The target is an MmcQ/YjbR family DNA-binding protein from Lactobacillus.

Target sequence: MKASYGGEPDFPFKKFPNYAVFRNPQNRKWYGLLMTVPLCKLTGDEKDQQEVTVLNLKLAEEKFPALLKQEDFFPAYHMNKQNWLSVLLNNDLPDEEVLAMLDESRAFTERKK

Starting binder sequence: SEAEALIDQIELGFESFDELEALLRRLRAADPARARRYFEEQLRDYEDSRASWRKHEPEYAQAPERLREFHREYSAFFDRVIAILRRMLAQ

Here is the predicted structure of the unmutated complex.
Amino acid sequence: MKASYGGEPDFPFKKFPNYAVFRNPQNRKWYGLLMTVPLCKLTGDEKDQQEVTVLNLKLAEEKFPALLKQEDFFPAYHMNKQNWLSVLLNNDLPDEEVLAMLDESRAFTERKK
Amino acid sequence: SEAEALIDQIELGFESFDELEALLRRLRAADPARARRYFEEQLRDYEDSRASWRKHEPEYAQAPERLREFHREYSAFFDRVIAILRRMLAQ
């Protein structure tokens, strides 16, 4: 789904060859992780076995309470829990909204200027 | 490089704090200067996140219990990672 923004994603994990990592080209910090995983990794319900496309994004934590109430947002699967959320990429979120969040995540990697 | 691969592994996540500490020690063994920069960057980021999570704690007071538990778990997680990073930098 997601095209590269300012650089190509890479695939650093042999164990997870389909995990695509988006990095800030200046400092190599991650701003996105695109993966296909069983939905149960997000919901915790073993019955949810269908595979879904998930984008992990780094966002300001003041947005977390509102976003986590929405159906397509989850506590991050993987990552160090440091300001990461998992976004379920289905047809309910417009592409422009997803791209805006990805741009925000990239900008977050630059806030320590 | 070996150091950057270890950083990617740490960034992907860990199952326990013992695993985190082992990865951090491997990073330091592979490239001490890179490890020190990484530890310092991470400590600043985690301390900033911890402060922000405390500032925004009242916003979770009206949230469903799942989100309140989430906030408590993340706060404890930040505290534990900060302690580990401080210990690593002291060595």
């Amino acid at each position: 789904m997601k095209a590269s923004y300012g650089g190509e994603p890479d695939f650093p994990f042999k164990k997870f060859p389909n995990y695509a990592v988006f990095r800030n080209p200046q400092n190599r910090k991650w701003y996105g992780l695109l993966m296909t995983v069983p939905l149960c990794k997000l919901t915790g319900d073993e019955k949810d076995q269908q595979e879904v496309t998930v984008l992990n994004l780094k966002l300001a934590e003041e947005k977390f309470p509102a976003l986590l109430k929405q159906e397509d947002f989850f506590p991050a699967y993987h990552m160090n829990k440091q300001n990461w959320l998992s976004v379920l990429l289905n047809n309910d979120l417009p592409d422009e909204e997803v791209l805006a969040m990805l741009d925000e995540s990239r900008a977050f990697t630059e806030r320590k200027k | 490089s070996e150091a950057e691969a270890l950083i990617d592994q740490i960034e992907l996540g860990f199952e326990s704090f013992d695993e985190l500490e082992a990865l951090l020690r491997r990073l330091r063994a592979a490239d001490p200067a890179r490890a020190r920069r990484y530890f310092e960057e991470q400590l600043r980021d985690y301390e900033d996140s911890r402060a922000s999570w405390r500032k925004h704690e009242p916003e979770y007071a009206q949230a469903p219990e799942r989100l309140r538990e989430f906030h408590r778990e993340y706060s404890a997680f930040f505290d534990r990672v900060i302690a580990i990073l401080r210990r690593m930098l002291a060595q």

All structures here, and the effects judged from their interfaces, are computational predictions rather than measurements.

What does Leu12→Val/Ser49→Val/Phe77→Met do to the starting binder, the first template?

Prediction: The effect is strongly negative, and the template stays. In the binder's first helix, Leu12 nestles among the target's Phe13, Phe16, Tyr19, Trp30 and His78, with a backbone hydrogen bond to Met79. Binder Ser49 hydrogen-bonds to target Asn83, and binder Phe77 rests against target Asn80 and Lys81. The candidate cannot be placed reliably, so its contacts are unknown. Valine may be too short for the aromatic pocket, though the other mutations could share the blame.

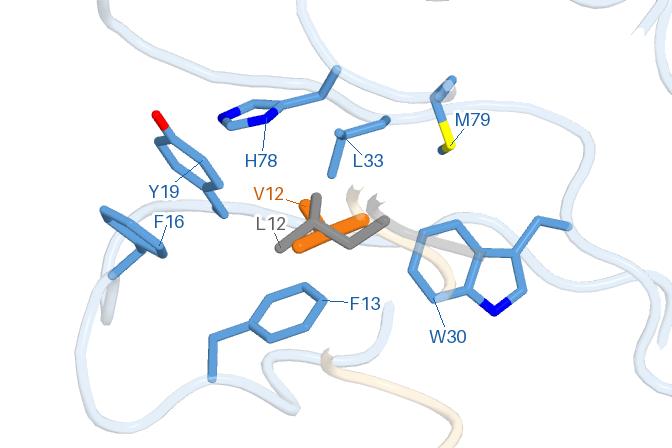
Leu12→Val, with the old side chain gray, the new one orange, and target residues including Phe13, Tyr19 and Trp30 blue. Here and below, any dashes link polar atoms that lie close in one sampled model; the discussion ignores those that don't recur across predictions.

How does the binder fare with Glu59→Lys/Phe70→Trp/Phe78→Trp?

Prediction: The modelled interface is about as good as before, so the template is kept. Binder Trp70 meets target Phe64, Leu68 and Pro75 as phenylalanine did, position 59 remains peripheral, and Trp78 only grazes target Gln82. Target Lys81 gains contacts with binder Glu11, Gln42 and Tyr46 but loses Phe77. The larger rings seem to be accommodated without net benefit.

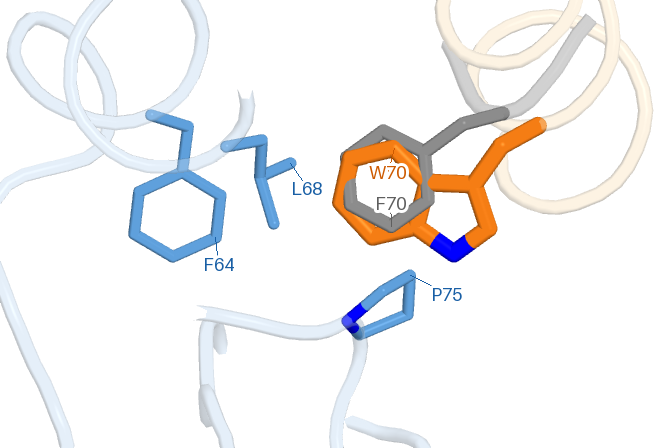
Phe70→Trp beside target Phe64, Leu68 and Pro75.

What follows from Asp8→Glu/Glu11→Asp in the binder's first helix?

Prediction: The modelled interface deteriorates. In the template, Asp8 forms a salt bridge with target Arg23 and a hydrogen bond with target Trp30, against which binder Glu11 also lies. The candidate has no dependable placement. Both charges are preserved while each side chain changes by one carbon, which suggests that reach matters at one or both positions.

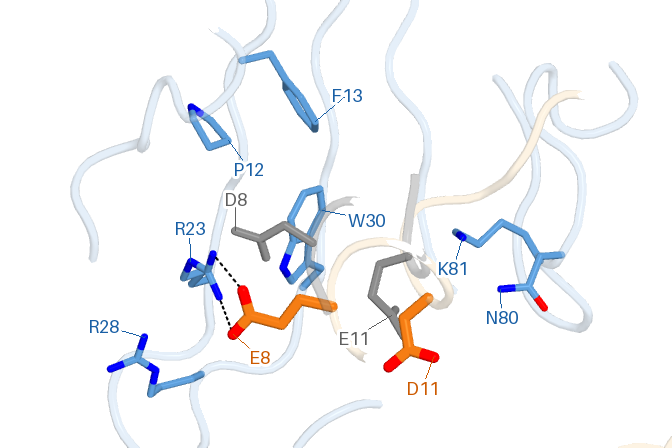
Asp8→Glu/Glu11→Asp with target residues including Phe13, Arg23, Trp30 and Lys81.

How does a candidate carrying Leu12→Phe/Glu59→Ser/Tyr74→Glu compare with the template?

Prediction: Its effect is negative, and its position on the target is uncertain. Phenylalanine keeps binder position 12 hydrophobic, but a rigid ring may fit the pocket less well than leucine. The binder also gives up the Tyr74 ring that lay along target Lys81, so the cause cannot be assigned to one mutation.

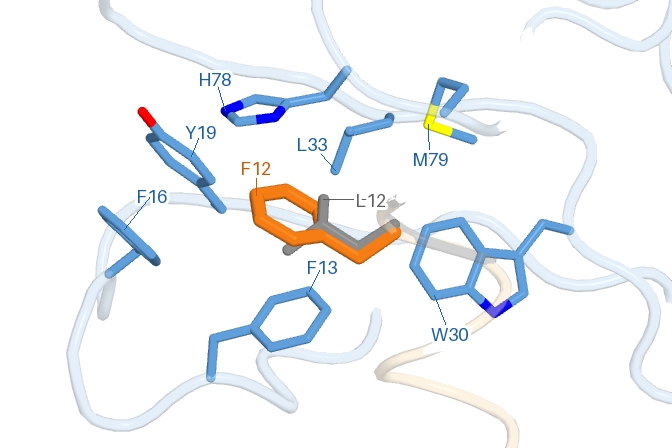
Leu12→Phe among target residues including Phe13, Phe16, Tyr19, Trp30 and His78.

What happens when the binder takes Asp8→Ile/Ser52→Tyr/Arg66→Met?

Prediction: The modelled interface deteriorates sharply, leaving no trustworthy arrangement to inspect. Isoleucine cannot reproduce the polar bonds from binder Asp8 to target Arg23 and Trp30, a plausible cost. Tyrosine also adds bulk where binder Ser52 meets target Glu61, while the replaced Arg66 only brushed target Leu68.

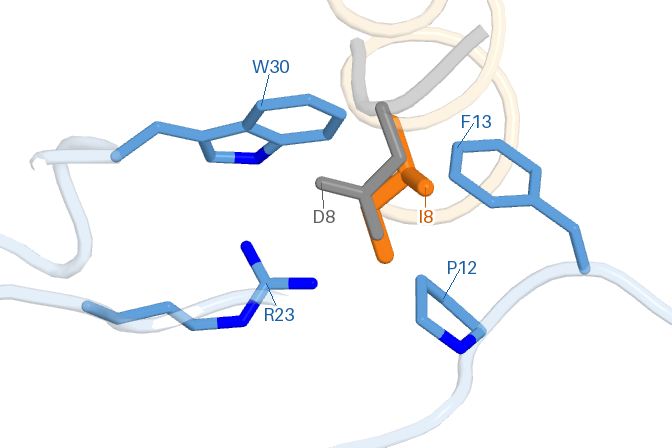
Asp8→Ile, laid onto the earlier design's pose, with target Pro12, Phe13, Arg23 and Trp30.

Where does Glu41→Asp/Ser52→Ala/Leu67→Phe leave the binder?

Prediction: The effect is roughly neutral, and the starting design remains the template. Binder Asp41 makes a salt bridge with target Lys29, which glutamate scarcely contacted. Binder Ala52 still meets target Glu61, and Phe67 keeps leucine's contacts with target Leu68 and Lys69. Salt bridges at a protein surface compete with water, which may explain why this one brings no evident gain.

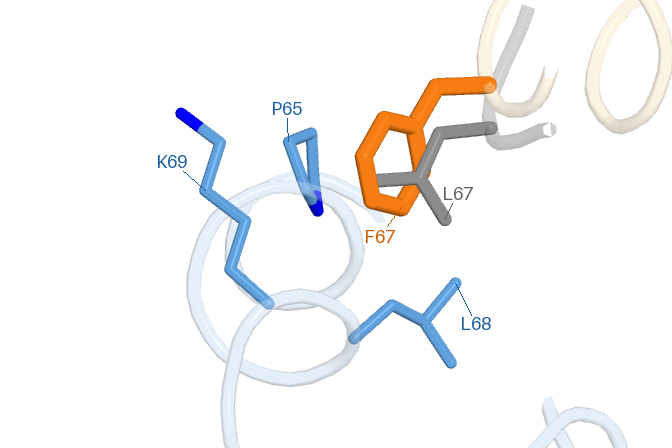
Leu67→Phe next to target Pro65, Leu68 and Lys69.

What is the effect of Ser52→His/Trp53→Leu/Tyr60→Val, all in the binder's third helix?

Prediction: It is strongly negative. These template residues line a target helix, with Ser52 against target Glu61, Trp53 against target Glu61 and Phe64, and Tyr60 against target Pro65. Removing two aromatic side chains while enlarging a small one may spoil that fit, but the candidate's placement is too uncertain to show which change matters.

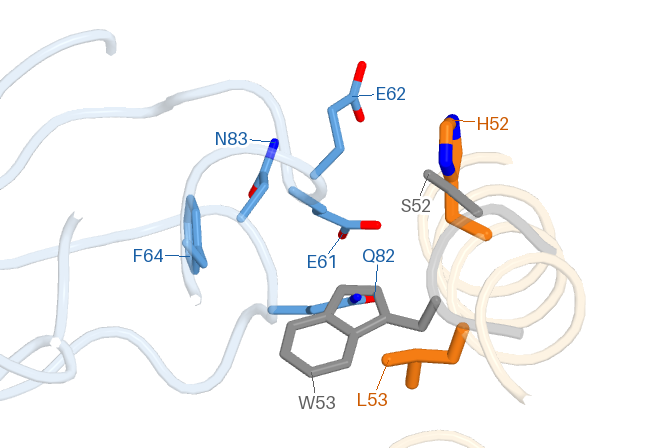
Ser52→His/Trp53→Leu with target Glu61, Glu62, Phe64, Gln82 and Asn83.

How does the template respond to Gln9→Met/Asp45→Arg/Leu67→Ile?

Prediction: The modelled interface deteriorates, and the new contacts cannot be read reliably. Binder Gln9 was marginal, as was Asp45 near target Lys29 and Gln82. Arginine at 45 might repel that lysine, and the β-branched isoleucine at 67 might suit the fourth helix less well than leucine, but both explanations are inferences.

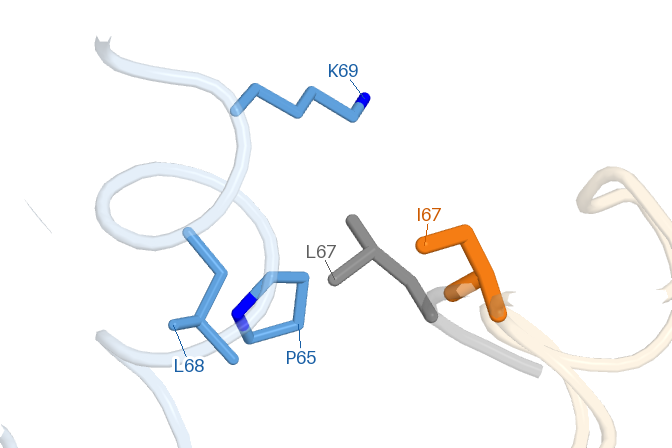
Leu67→Ile, superimposed on the earlier design's pose, with target Pro65, Leu68 and Lys69.

What comes of Glu11→Asp/Glu59→Val/Pro64→Val in the binder?

Prediction: A large negative effect results, with no settled placement. Of the replaced residues, only Glu11 had a substantial contact, against target Trp30. Shortening it may cost reach, while losing Pro64 may loosen the loop between the binder's third and fourth helices. The old contacts alone do not explain so large a drop.

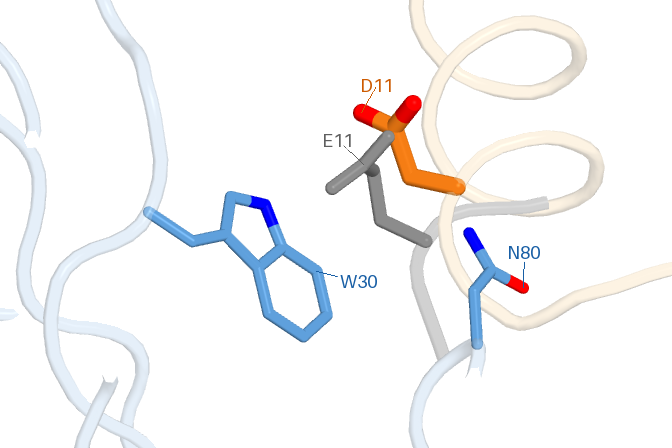
Glu11→Asp, overlaid on the earlier design's pose, with target Trp30 and Asn80.

How does the binder fare with Asp45→Glu/Phe77→Leu/Phe78→Tyr?

Prediction: The modelled interface improves, and this candidate becomes the template. The longer Glu45 hydrogen-bonds to target Gln82, which aspartate hardly reached, and Tyr78 keeps a ring against the same glutamine. Binder Leu77 stays on target Asn80 but leaves Lys81. That lysine also parts from binder Tyr74, instead forming a salt bridge with Glu11, a hydrogen bond with Gln42 and a contact with Tyr46. Those Lys81 gains appeared in the neutral second candidate too, so they are probably not the whole explanation.

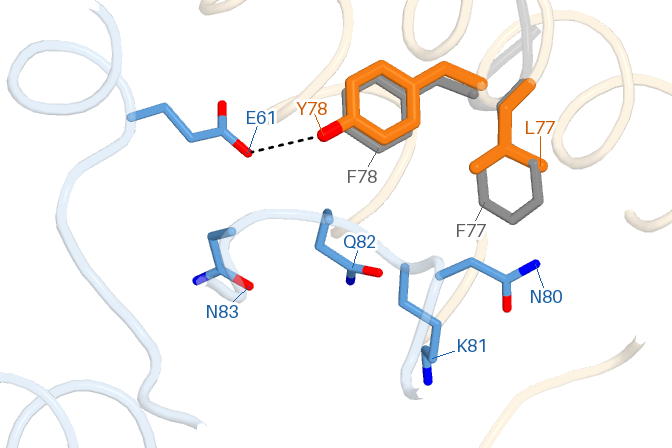
Phe77→Leu/Phe78→Tyr with target Glu61, Asn80, Lys81, Gln82 and Asn83.

What does Tyr60→Pro/Leu67→Val/Tyr78→Trp do to this template?

Prediction: The effect is negative, so the mutations are dropped. Binder Pro60 loses tyrosine's contact with target Pro65 and, lacking a backbone NH, may disturb the third helix. Binder Val67 shifts from target Leu68 and Lys69 to Pro65, while Trp78 remains against target Gln82. A new salt bridge from binder Glu45 to target Lys58 does not make up the difference.

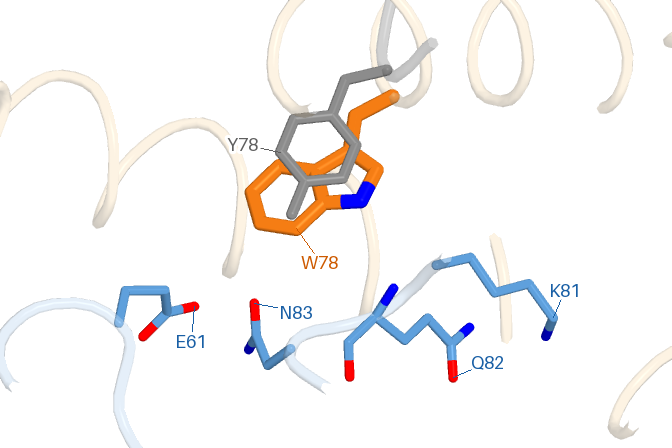
Tyr78→Trp near target Glu61, Lys81, Gln82 and Asn83.

What if the binder carries Glu11→Tyr/Arg44→Glu/Tyr60→Phe?

Prediction: The modelled interface deteriorates. Binder Tyr11 lies against target Trp30 and Lys81 but has no charge to sustain the salt bridge, and the hydrogen bond from binder Glu45 to target Gln82 disappears. Binder Glu44 gains a salt bridge with target Lys113, and Phe60 still covers target Pro65. The lost polar bonds may outweigh the new one, though the missing hydroxyl at position 60 could also matter.

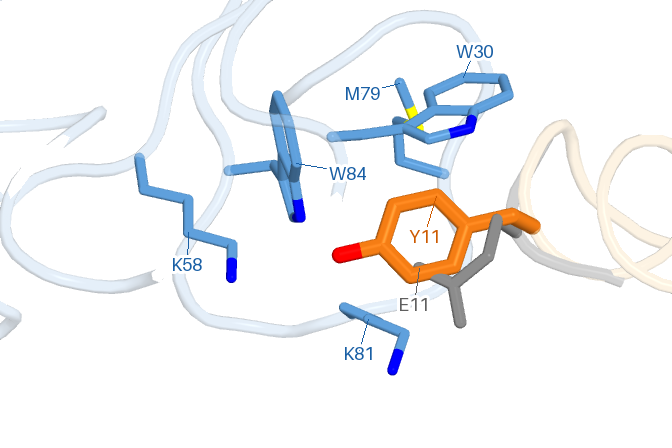
Glu11→Tyr with target residues including Trp30, Met79 and Lys81.

What is the outcome of Gln42→Glu/His56→Phe in the binder's third helix?

Prediction: The effect is positive, and both mutations enter the template. Binder Glu42 turns a hydrogen bond with target Lys81 into a salt bridge, and binder Glu11 now lies along that lysine as well as pairing with its charge. Binder Phe56 meets target Glu62 as histidine did. A second acid beside the lysine is an attractive explanation, but neither mutation is tested alone.

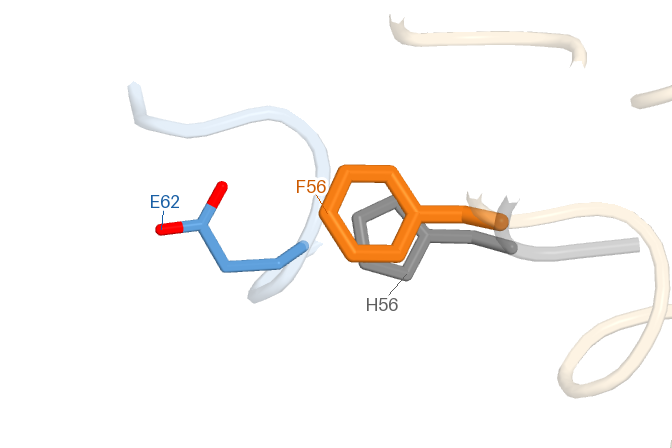
His56→Phe beside target Glu62.

How does Glu69→Arg/Ala83→Pro, in the fourth helix, affect the binder?

Prediction: The modelled interface is essentially unchanged, and the template stays. Neither position has a consistent target contact before or after. That probably explains why a charge reversal, and even a proline within a helix, make little difference here, although it says nothing about the stability of the binder's own fold.

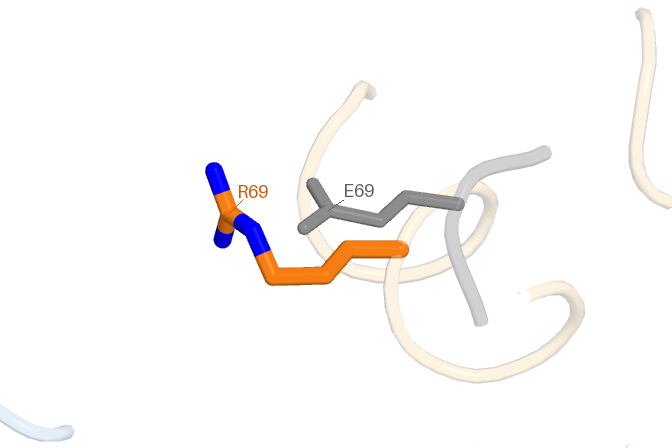
Glu69→Arg, with no target residue near enough to be drawn.

What happens to the template with Trp53→Leu/Leu67→Ala/Glu69→Arg?

Prediction: The modelled interface improves, and all three mutations are carried forward. Binder Leu53 gives up tryptophan's contacts with target Glu61 and Phe64, Ala67 keeps target Leu68 but loses Lys69, and binder Arg69 stays out of contact.

Nearby, target Glu61 now hydrogen-bonds to binder Ser49 instead of Ser52, which simply rests against it. Binder Glu45 settles against target Gln82 and loses a salt bridge to target Lys29. Smaller side chains may let the helices seat differently, though the contacts do not clearly explain the gain. Trp53→Leu also belonged to the strongly negative seventh candidate, a reminder that a group's outcome need not apply to each member.

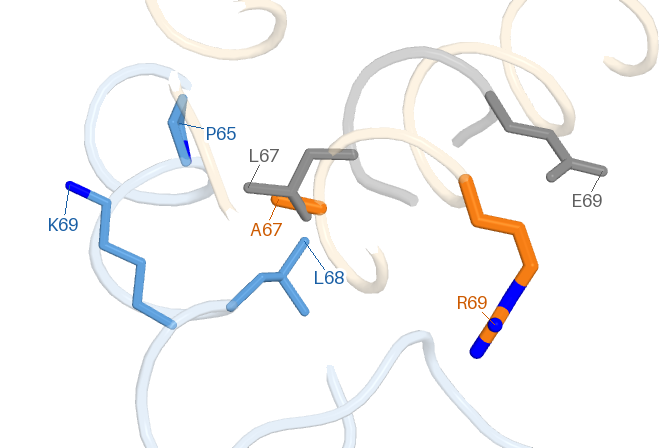
Leu67→Ala/Glu69→Arg with target Pro65, Leu68 and Lys69.

How does a candidate with Tyr60→Glu/Phe70→Tyr compare?

Prediction: Its effect is negative, and it is set aside. Binder Tyr70 retains the hydrophobic patch of target Phe64, Leu68 and Pro75 and adds a hydrogen bond to target Glu61, as does binder Tyr78. However, binder positions 59 and 60 both lose hold of target Pro65. Added hydrogen bonds, which must displace water, apparently fail to repay that lost packing.

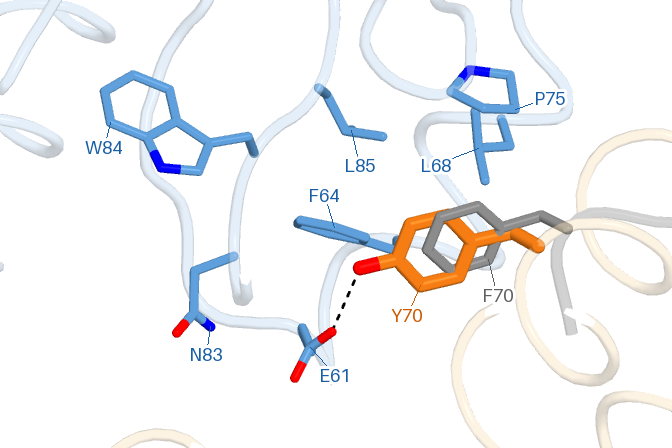
Phe70→Tyr among target residues including Glu61, Phe64, Leu68 and Pro75.

What does Glu11→Asp/Tyr60→Ile do to the template?

Prediction: The modelled interface deteriorates greatly. Binder Asp11 keeps its contact with target Trp30 and its salt bridge to Lys81, but no longer lies along the lysine. Binder Ile60 and Glu59 come away from target Pro65, and binder Ala67 moves from target Leu68 to that proline. Since the charge pairing survives, lost packing at either site is the likelier cause.

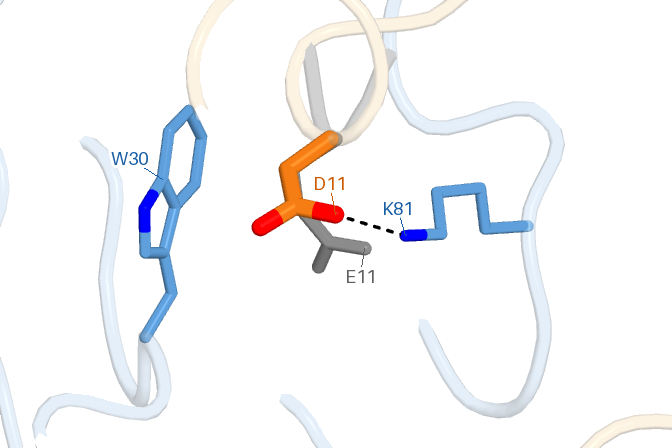
Glu11→Asp with target Trp30 and Lys81.

The best design is the fifteenth candidate, which differs from the start by Gln42→Glu/Asp45→Glu/Trp53→Leu/His56→Phe/Leu67→Ala/Glu69→Arg/Phe77→Leu/Phe78→Tyr. Their combined predicted effect is strongly positive, although the interface is modelled with only moderate confidence.

Final binder sequence: SEAEALIDQIELGFESFDELEALLRRLRAADPARARRYFEEELREYEDSRASLRKFEPEYAQAPERARRFHREYSALYDRVIAILRRMLAQ

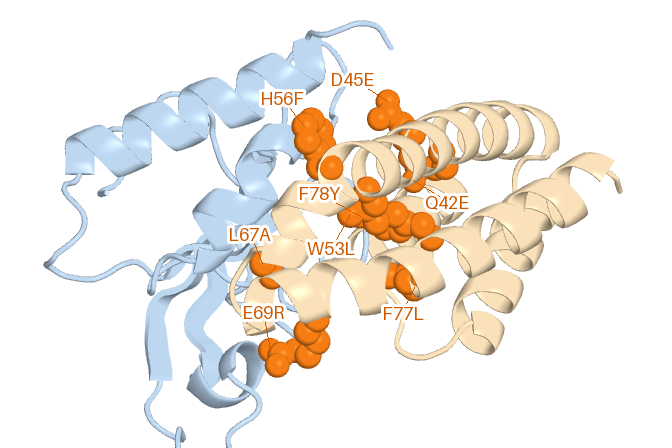
The whole final complex, with the target pale blue, the binder pale orange and side chains that differ from the start as orange spheres.

Against this target, the predictions favor a binder with leucine at 12 in the aromatic pocket, phenylalanine at 70 on the patch around target Phe64, and tyrosine at 60 over target Pro65. They also favor acids of particular lengths: aspartate at 8 for target Arg23 and Trp30, glutamates at 11 and 42 around target Lys81, and glutamate at 45 for target Gln82. Binder Phe56, Leu77 and Tyr78 supply supporting contacts, Arg66 hydrogen-bonds to the backbone of target Gln70 and Phe73, and serines at 49 and 52 sit close to target Glu61.

The predictions disfavor replacing binder Asp8, Glu11, Leu12 or Tyr60, even with similar residues. Every candidate that does so fares worse, although each carries other mutations too. Extra bulk at binder positions 53, 67, 70 and 78 shows no predicted advantage, and a new salt bridge or hydrogen bond appears to be a poor trade when it comes with the loss of packing on target Pro65.